# Designing a nanobody against a DUF309 protein

The target was a DUF309 domain-containing protein from Bacillales: MQRKYPEEYYQFFKKFNEGEYYECHDLLEEIWMIDKQNKFLQGLLQVAVAIYHFQTGNISGSRLLFHSAYKYLQPYRPKYWDLDLEPVIAYIEKALTYLPEEKRITIEEVKKINFPIVKLHLDEGE

The starting nanobody, numbered sequentially along its chain: DVQLVESGGGLVQPGGSLRLSCAASESSISGYLMAWYRQGPGEQRELVAVINSAGSADYADSVKGRFTISRDNAKNMVYLLMSNLRPEDTAVYYCNRLEANPWGQGTQVTVSS

Every structure here was predicted, and every verdict on binding came from scoring those models rather than from measurement.

## CDR contacts with target S68, H25 and K36

The first variant changed D to W at position 58 in CDR2 and L to Y at position 98 in CDR3. D58 had hydrogen-bonded to target S68 and formed a salt bridge with K71, while L98's backbone bonded to target H25. The predicted loss was large. The nanobody could not be placed reliably, perhaps because the aromatic rings needed too much room.

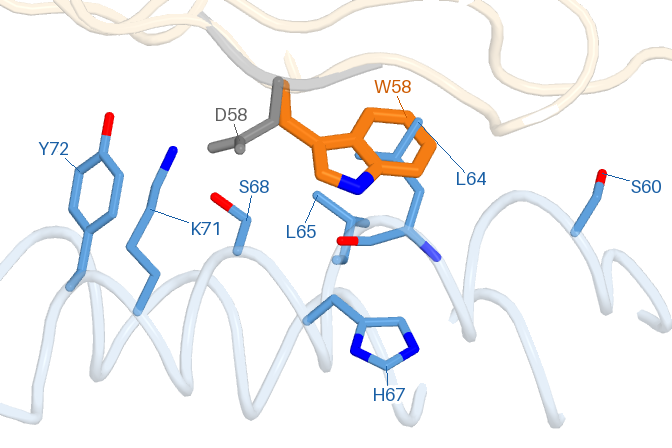
D58W overlaid on the earlier pose near target S68 and K71, with the old side chain gray, the new one orange and target residues blue. These views use one predicted model apiece and draw its polar contacts as dashes; the description keeps to bonds found in a majority of the models.

Another variant combined S to R at position 30, S to Y at 53, D to T at 58 and L to F at 98. S30 in CDR1 had grazed target K36, and S53 in CDR2 had hydrogen-bonded to target Q42 and the K36 backbone. This combination badly underperformed in silico. No dependable pose emerged, and no single edit could be blamed.

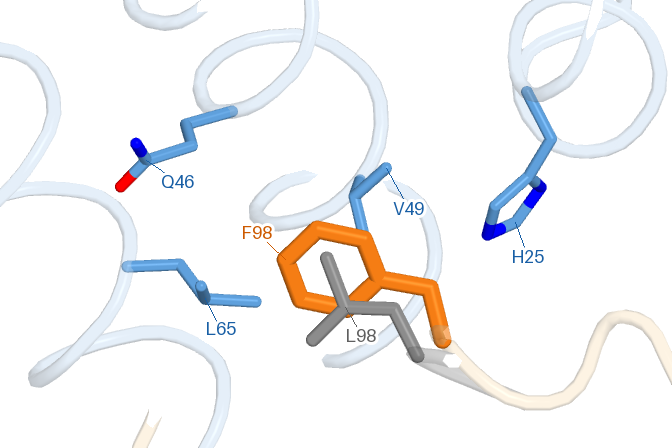
L98F overlaid on the earlier pose, with target H25, Q46, V49 and L65.

Within CDR1, S to R at position 30 was paired with Y to E at 32, where the tyrosine had rested against target E29. The predicted effect was strongly negative. The binding mode became uncertain, and repulsion was a plausible cause: each new charge would have faced a like one, target K36 or E29.

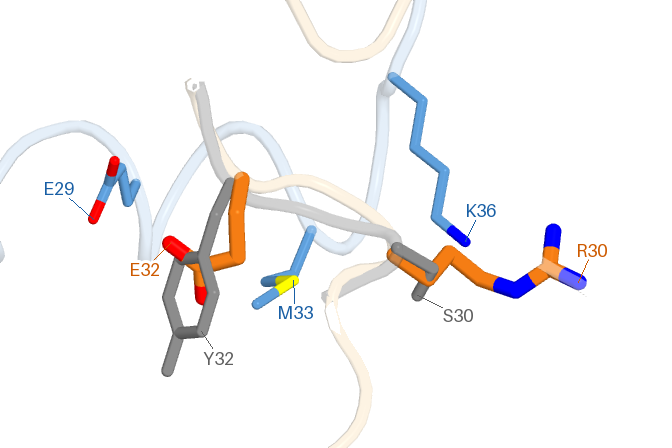
Y32E and S30R overlaid on the earlier pose, near target E29, M33 and K36.

S to T at position 53 added a methyl group to the side chain that bonded with target Q42 and the K36 backbone. The variant was far superior by the score and became the baseline. T53 kept those hydrogen bonds, and binder S30 gained one to target K36, although binder L33 lost touch with target W32. Threonine's branching may have steadied the loop while preserving its hydroxyl.

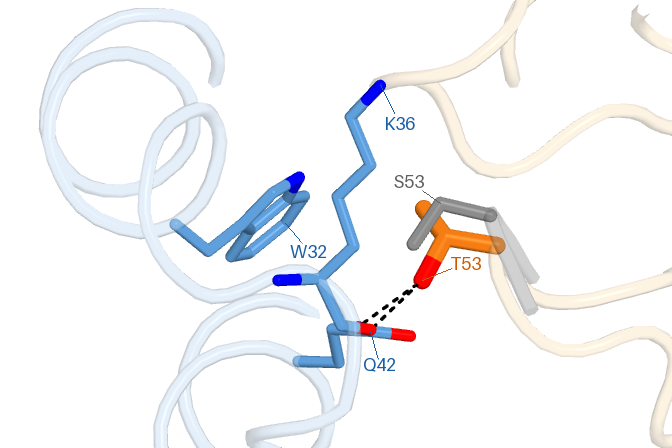
S53T beside target W32, K36 and Q42.

## Around target Q46, K71 and the H53 helix

Next came L to H at position 33 in CDR1, whose leucine lay against target Q42 and Q46, with D to I at 58, the partner of target S68 and K71. The pair was predicted to destabilize the complex greatly. H33 hydrogen-bonded to target Q46 and I58 leaned on target L64 and S68, but the aspartate's polar bonds vanished, as did the S30 bond to target K36. The new contacts apparently could not compensate.

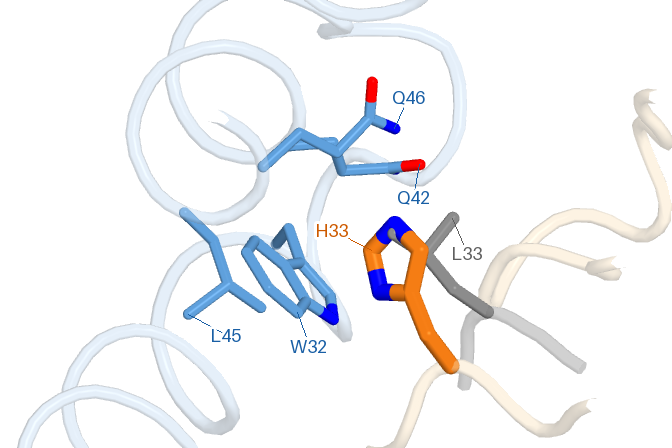
L33H among target W32, Q42, L45 and Q46.

One variant made S to V at position 56, D to E at 58, Y to D at 59 and L to F at 98. S56 had skimmed target K39, K71 and Y72, and Y59 had skimmed L64. It was far inferior to the baseline by the score. Although position 58 stayed acidic, there was no trustworthy pose from which to read a cause.

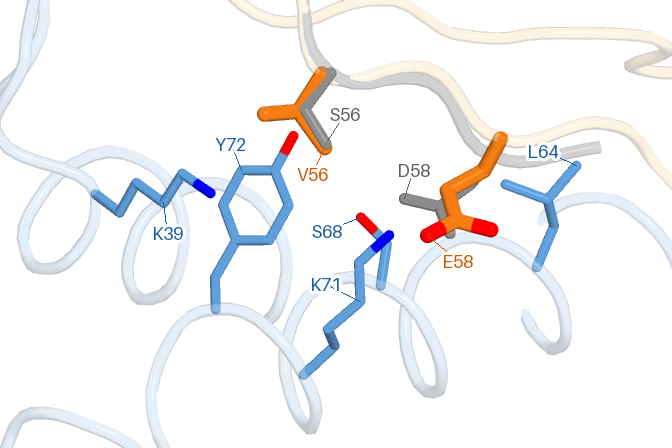
D58E and S56V overlaid on the earlier pose, near target K39, S68, K71 and Y72.

S to T at position 30 and L to P at 98 altered residues that hydrogen-bonded to target K36 and H25, respectively. A steep predicted loss followed, with no well-defined complex. Proline lacks an amide hydrogen and restricts the backbone, so it may have distorted CDR3.

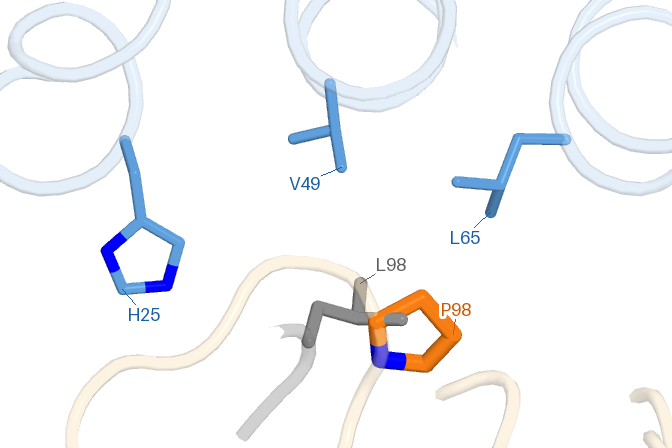
L98P near target H25, V49 and L65.

S to W at position 30 and S to D at 56 came with two CDR3 edits, R to K at 97 and E to F at 99. R97 had formed salt bridges with target D26 and E29, and E99 had hydrogen-bonded to target H53. The variant underperformed in silico. D56 paired with target K39, and F99 nestled among target Y22, H25, V49, Y52 and H53. However, K97 reached only E29, and the hydrogen bonds to K36 and H53 were gone from positions 30 and 99, possibly outweighing the added packing.

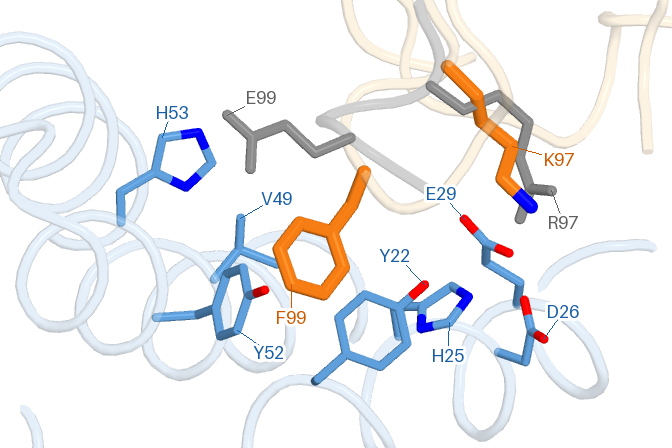
E99F and R97K with target Y22, H25, D26, E29, Y52 and H53.

Y to K at position 32 removed a ring lying against target E29 and M33, while E to A at 99 removed a partner of target H53. The predicted effect was negative. K32 only brushed E29, and A99 touched target H25 instead of H53. The likely trade was an existing hydrogen bond for a salt bridge that never formed.

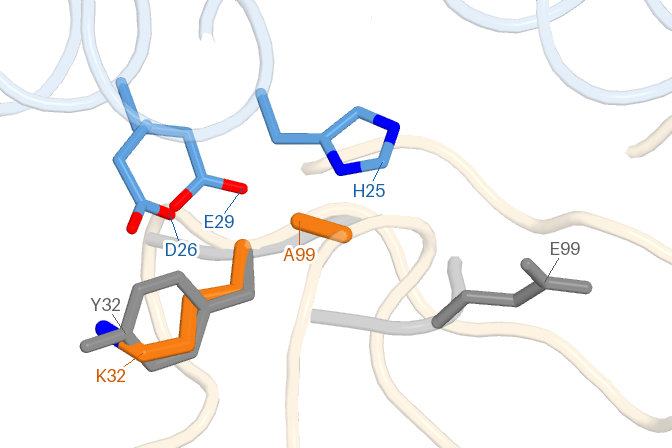
E99A and Y32K near target H25, D26 and E29, with the old binder overlaid on the new pose.

D to L at position 58, on its own, replaced the partner of target S68 and K71 with a hydrocarbon of similar shape. The variant fell far below the baseline in silico and had no reliable placement. This suggested that the site needed a polar group.

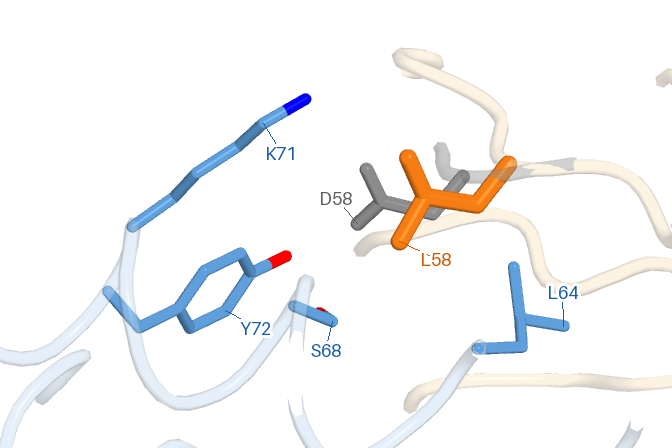
D58L near target L64, S68, K71 and Y72.

Y to F at position 32 took the hydroxyl off the ring touching target E29 and M33. The predicted effect was essentially neutral, and the baseline stood. F32 still met E29, though not M33, so the hydroxyl seemed to contribute little.

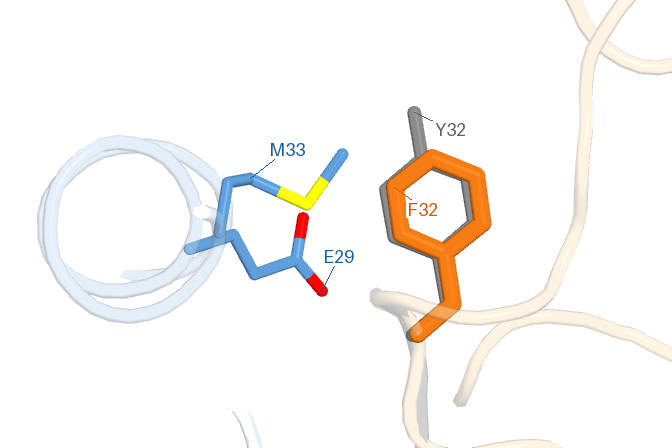
Y32F beside target E29 and M33.

D to R at position 58 reversed the charge facing target K71, and L to Y at 98 enlarged the residue bonded to target H25. Together they were far inferior by the score, leaving the pose unresolved. Repulsion from K71, crowding in CDR3 or both could have been responsible.

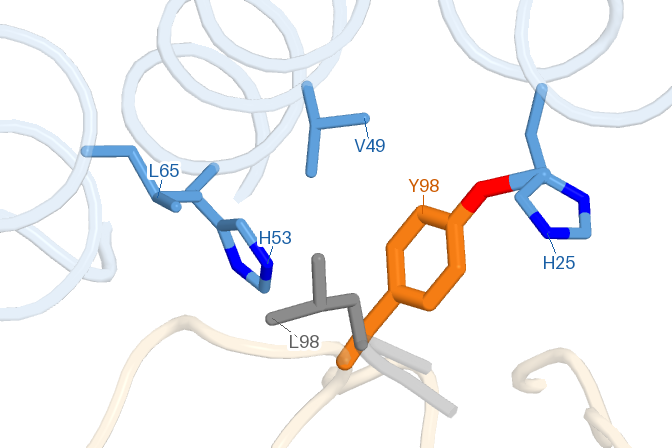
L98Y with target H25, V49, H53 and L65.

## Near target K39, E29 and L65

The next edits were G to N at position 31 in CDR1 and N to D at 52 in CDR2. G31's backbone had bonded to target W32, and N52 had hydrogen-bonded to target Y72. The result was a predicted gain, and both edits entered the baseline. The old bonds survived, while N31 added contact with target M33 and D52 a salt bridge to target K39. Either addition could have helped. In CDR3, the backbone bond to target H25 moved from L98 to R97.

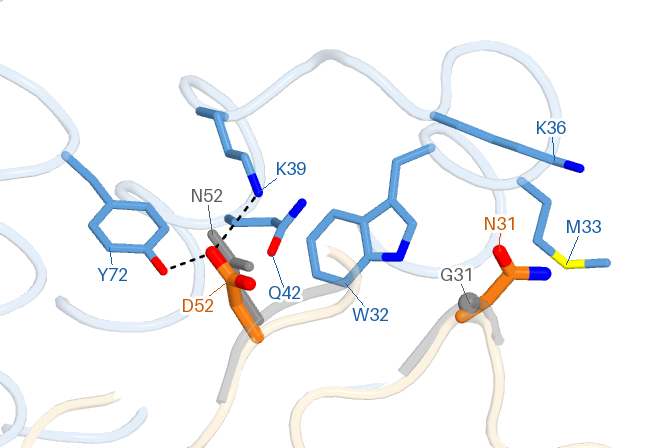
N52D and G31N with target W32, M33, K39 and Y72.

Y to R at position 32 put a positive charge where the ring had rested on target E29. It underperformed heavily in silico. R32 did form a salt bridge with E29, but binder R97 and A100 lost contacts with target H25 as L98 regained its bond there. The contacts did not clearly explain so large a drop.

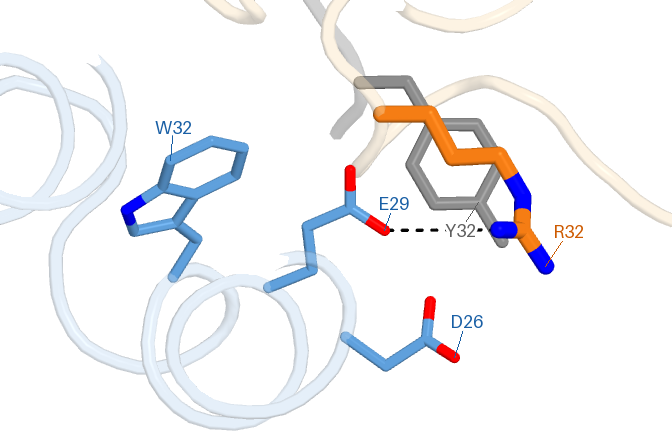
Y32R near target D26, E29 and W32.

L to S at position 98 shrank a side chain that now sat against target L65. This lone edit was predicted to destabilize the complex severely, and no convincing pose remained. Since aromatics and proline had also appeared only in losing variants, leucine's shape probably mattered along with its hydrophobicity.

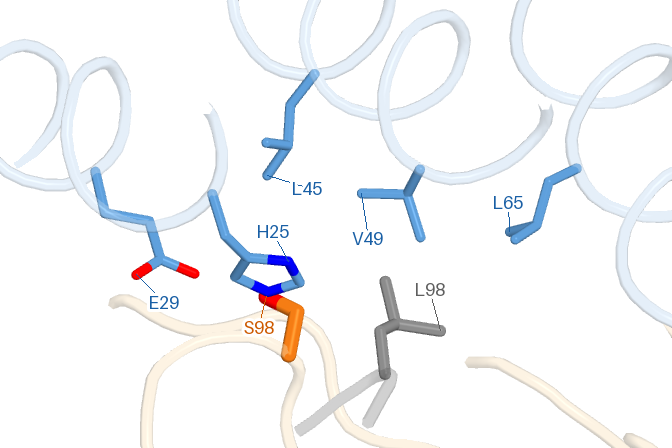
L98S overlaid on the earlier pose, with target H25, V49 and L65.

## Across CDR2 and CDR3, toward target D26

A to S at position 57, D to E at 58 and Y to H at 59 accompanied E to R at 99. A57 and Y59 had only grazed target K71 and L64, respectively, while D58 bonded to target S68 and K71, and E99 touched target H53. The variant was inferior by the score. E58 kept the K71 salt bridge but not the S68 hydrogen bond, and R99 turned from H53 toward target H25 and D26. Framework E46 also lost its salt bridge to target K103, hinting at a less favorable seating.

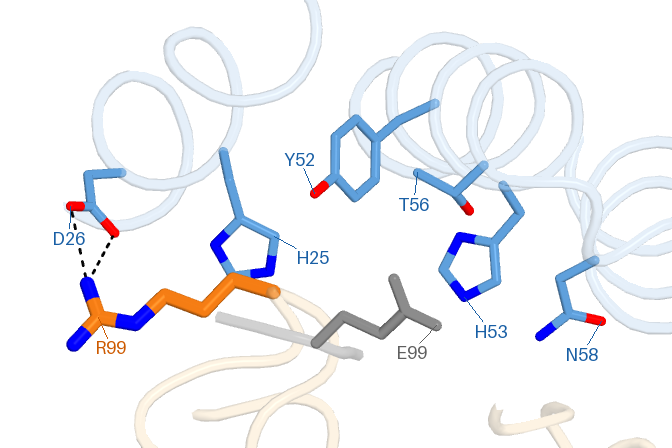
E99R with target H25, D26, Y52 and H53.

L to N at position 33 and L to S at 98 made two leucines polar. L33 had contacted target W32, Q42 and Q46, and L98 target L65. The predicted loss was severe, with no settled binding mode. The serine had done as much alone, so little could be learned about the asparagine.

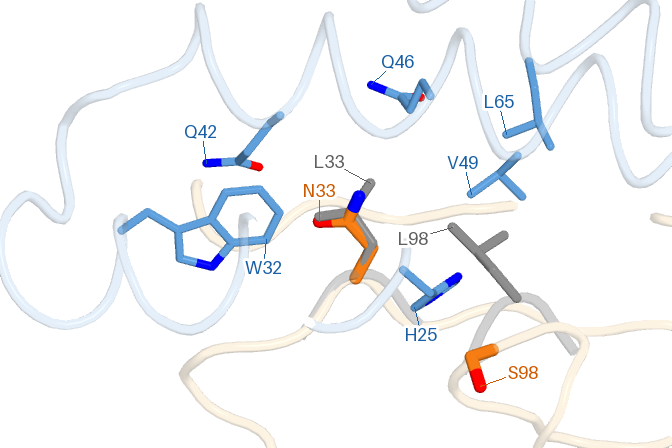
L33N and L98S overlaid on the earlier pose, near target W32, Q42, Q46 and L65.

L to Y at position 33, against the same target residues, was tried with R to K at 97, the partner of target H25, D26 and E29. The predicted effect was sharply negative. Y33 added hydrogen bonds to target Q42 and Q46, but K97 held no lasting contact, and binder Y37 and E99 lost target H53. Lysine may have been unable to span both acids, or the larger ring may have displaced the nanobody.

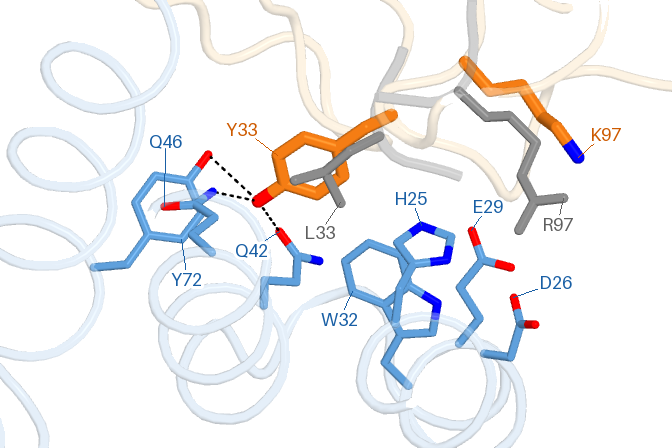
L33Y and R97K with target D26, E29, W32, Q42 and Q46.

Another variant combined Y to R at position 32, S to R at 56, D to S at 58 and A to R at 100 in CDR3. The old residues had, respectively, rested on target E29, grazed Y72, bonded to S68 and K71, and touched H25. It outperformed the baseline in silico and replaced it.

R32 paired with target E29, and R100 formed a salt bridge with target D26 while hydrogen-bonding to H25 and the Y22 backbone. R56 bonded to target Q37, despite lying near the like-charged K39, which lost its salt bridge to binder D52. S58 gave up target K71 but kept the S68 bond, suggesting that this bond mattered more than the charge. Because R32 alone had been a large predicted loss, the other edits presumably offset it or changed its surroundings, though none was isolated.

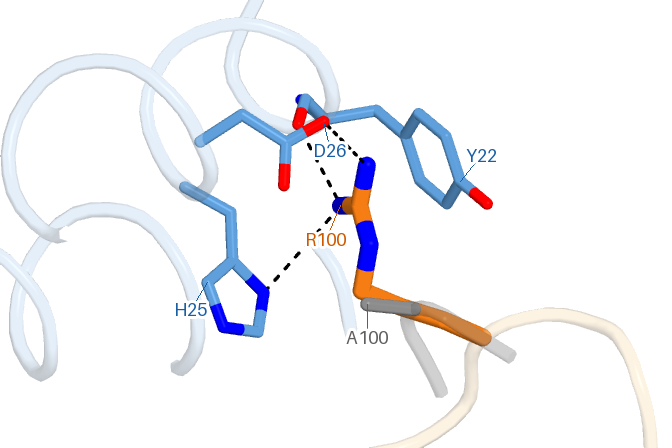
A100R beside target Y22, H25 and D26.

## What the target wants

That variant was the best overall, far superior to the start by the score and with a confidently predicted interface. It carried N31, R32, D52, T53, R56, S58 and R100: DVQLVESGGGLVQPGGSLRLSCAASESSISNRLMAWYRQGPGEQRELVAVIDTAGRASYADSVKGRFTISRDNAKNMVYLLMSNLRPEDTAVYYCNRLERNPWGQGTQVTVSS

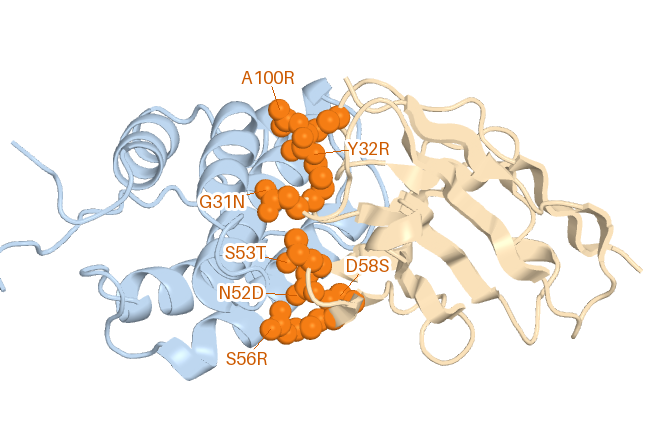
The whole final complex, with the target pale blue, the binder pale orange and side chains that differ from the start as orange spheres.

The predictions favor small polar side chains along CDR1 and CDR2: serine at 30 for target K36, threonine at 53 for Q42 and the K36 backbone, and aspartate or serine at 58 for S68. Binder N31 and D52, favored as a pair, engage target W32 and Y72.

They also favor leucines at 33, against target W32, Q42, L45 and Q46, and at 98, near target H25, V49 and L65. The acidic patch of target D26 and E29 suits arginine at 97, joined in the best model by R100 and R32. Binder E99 and framework Y37 hold target H53. The unedited framework also brings L47 against target L64 and L65, and Q44 and E46 to the loop bearing K103 and R104.

The models argue against replacing L98 or putting a hydrophobic side chain at 58. Lysine at 97 and replacements at 33 or 99 appeared only in losing combinations. A new salt bridge was no guarantee of a predicted gain, and the favored designs kept their hydrogen bonds to target Q42, S68 and Y72 while adding contacts around them.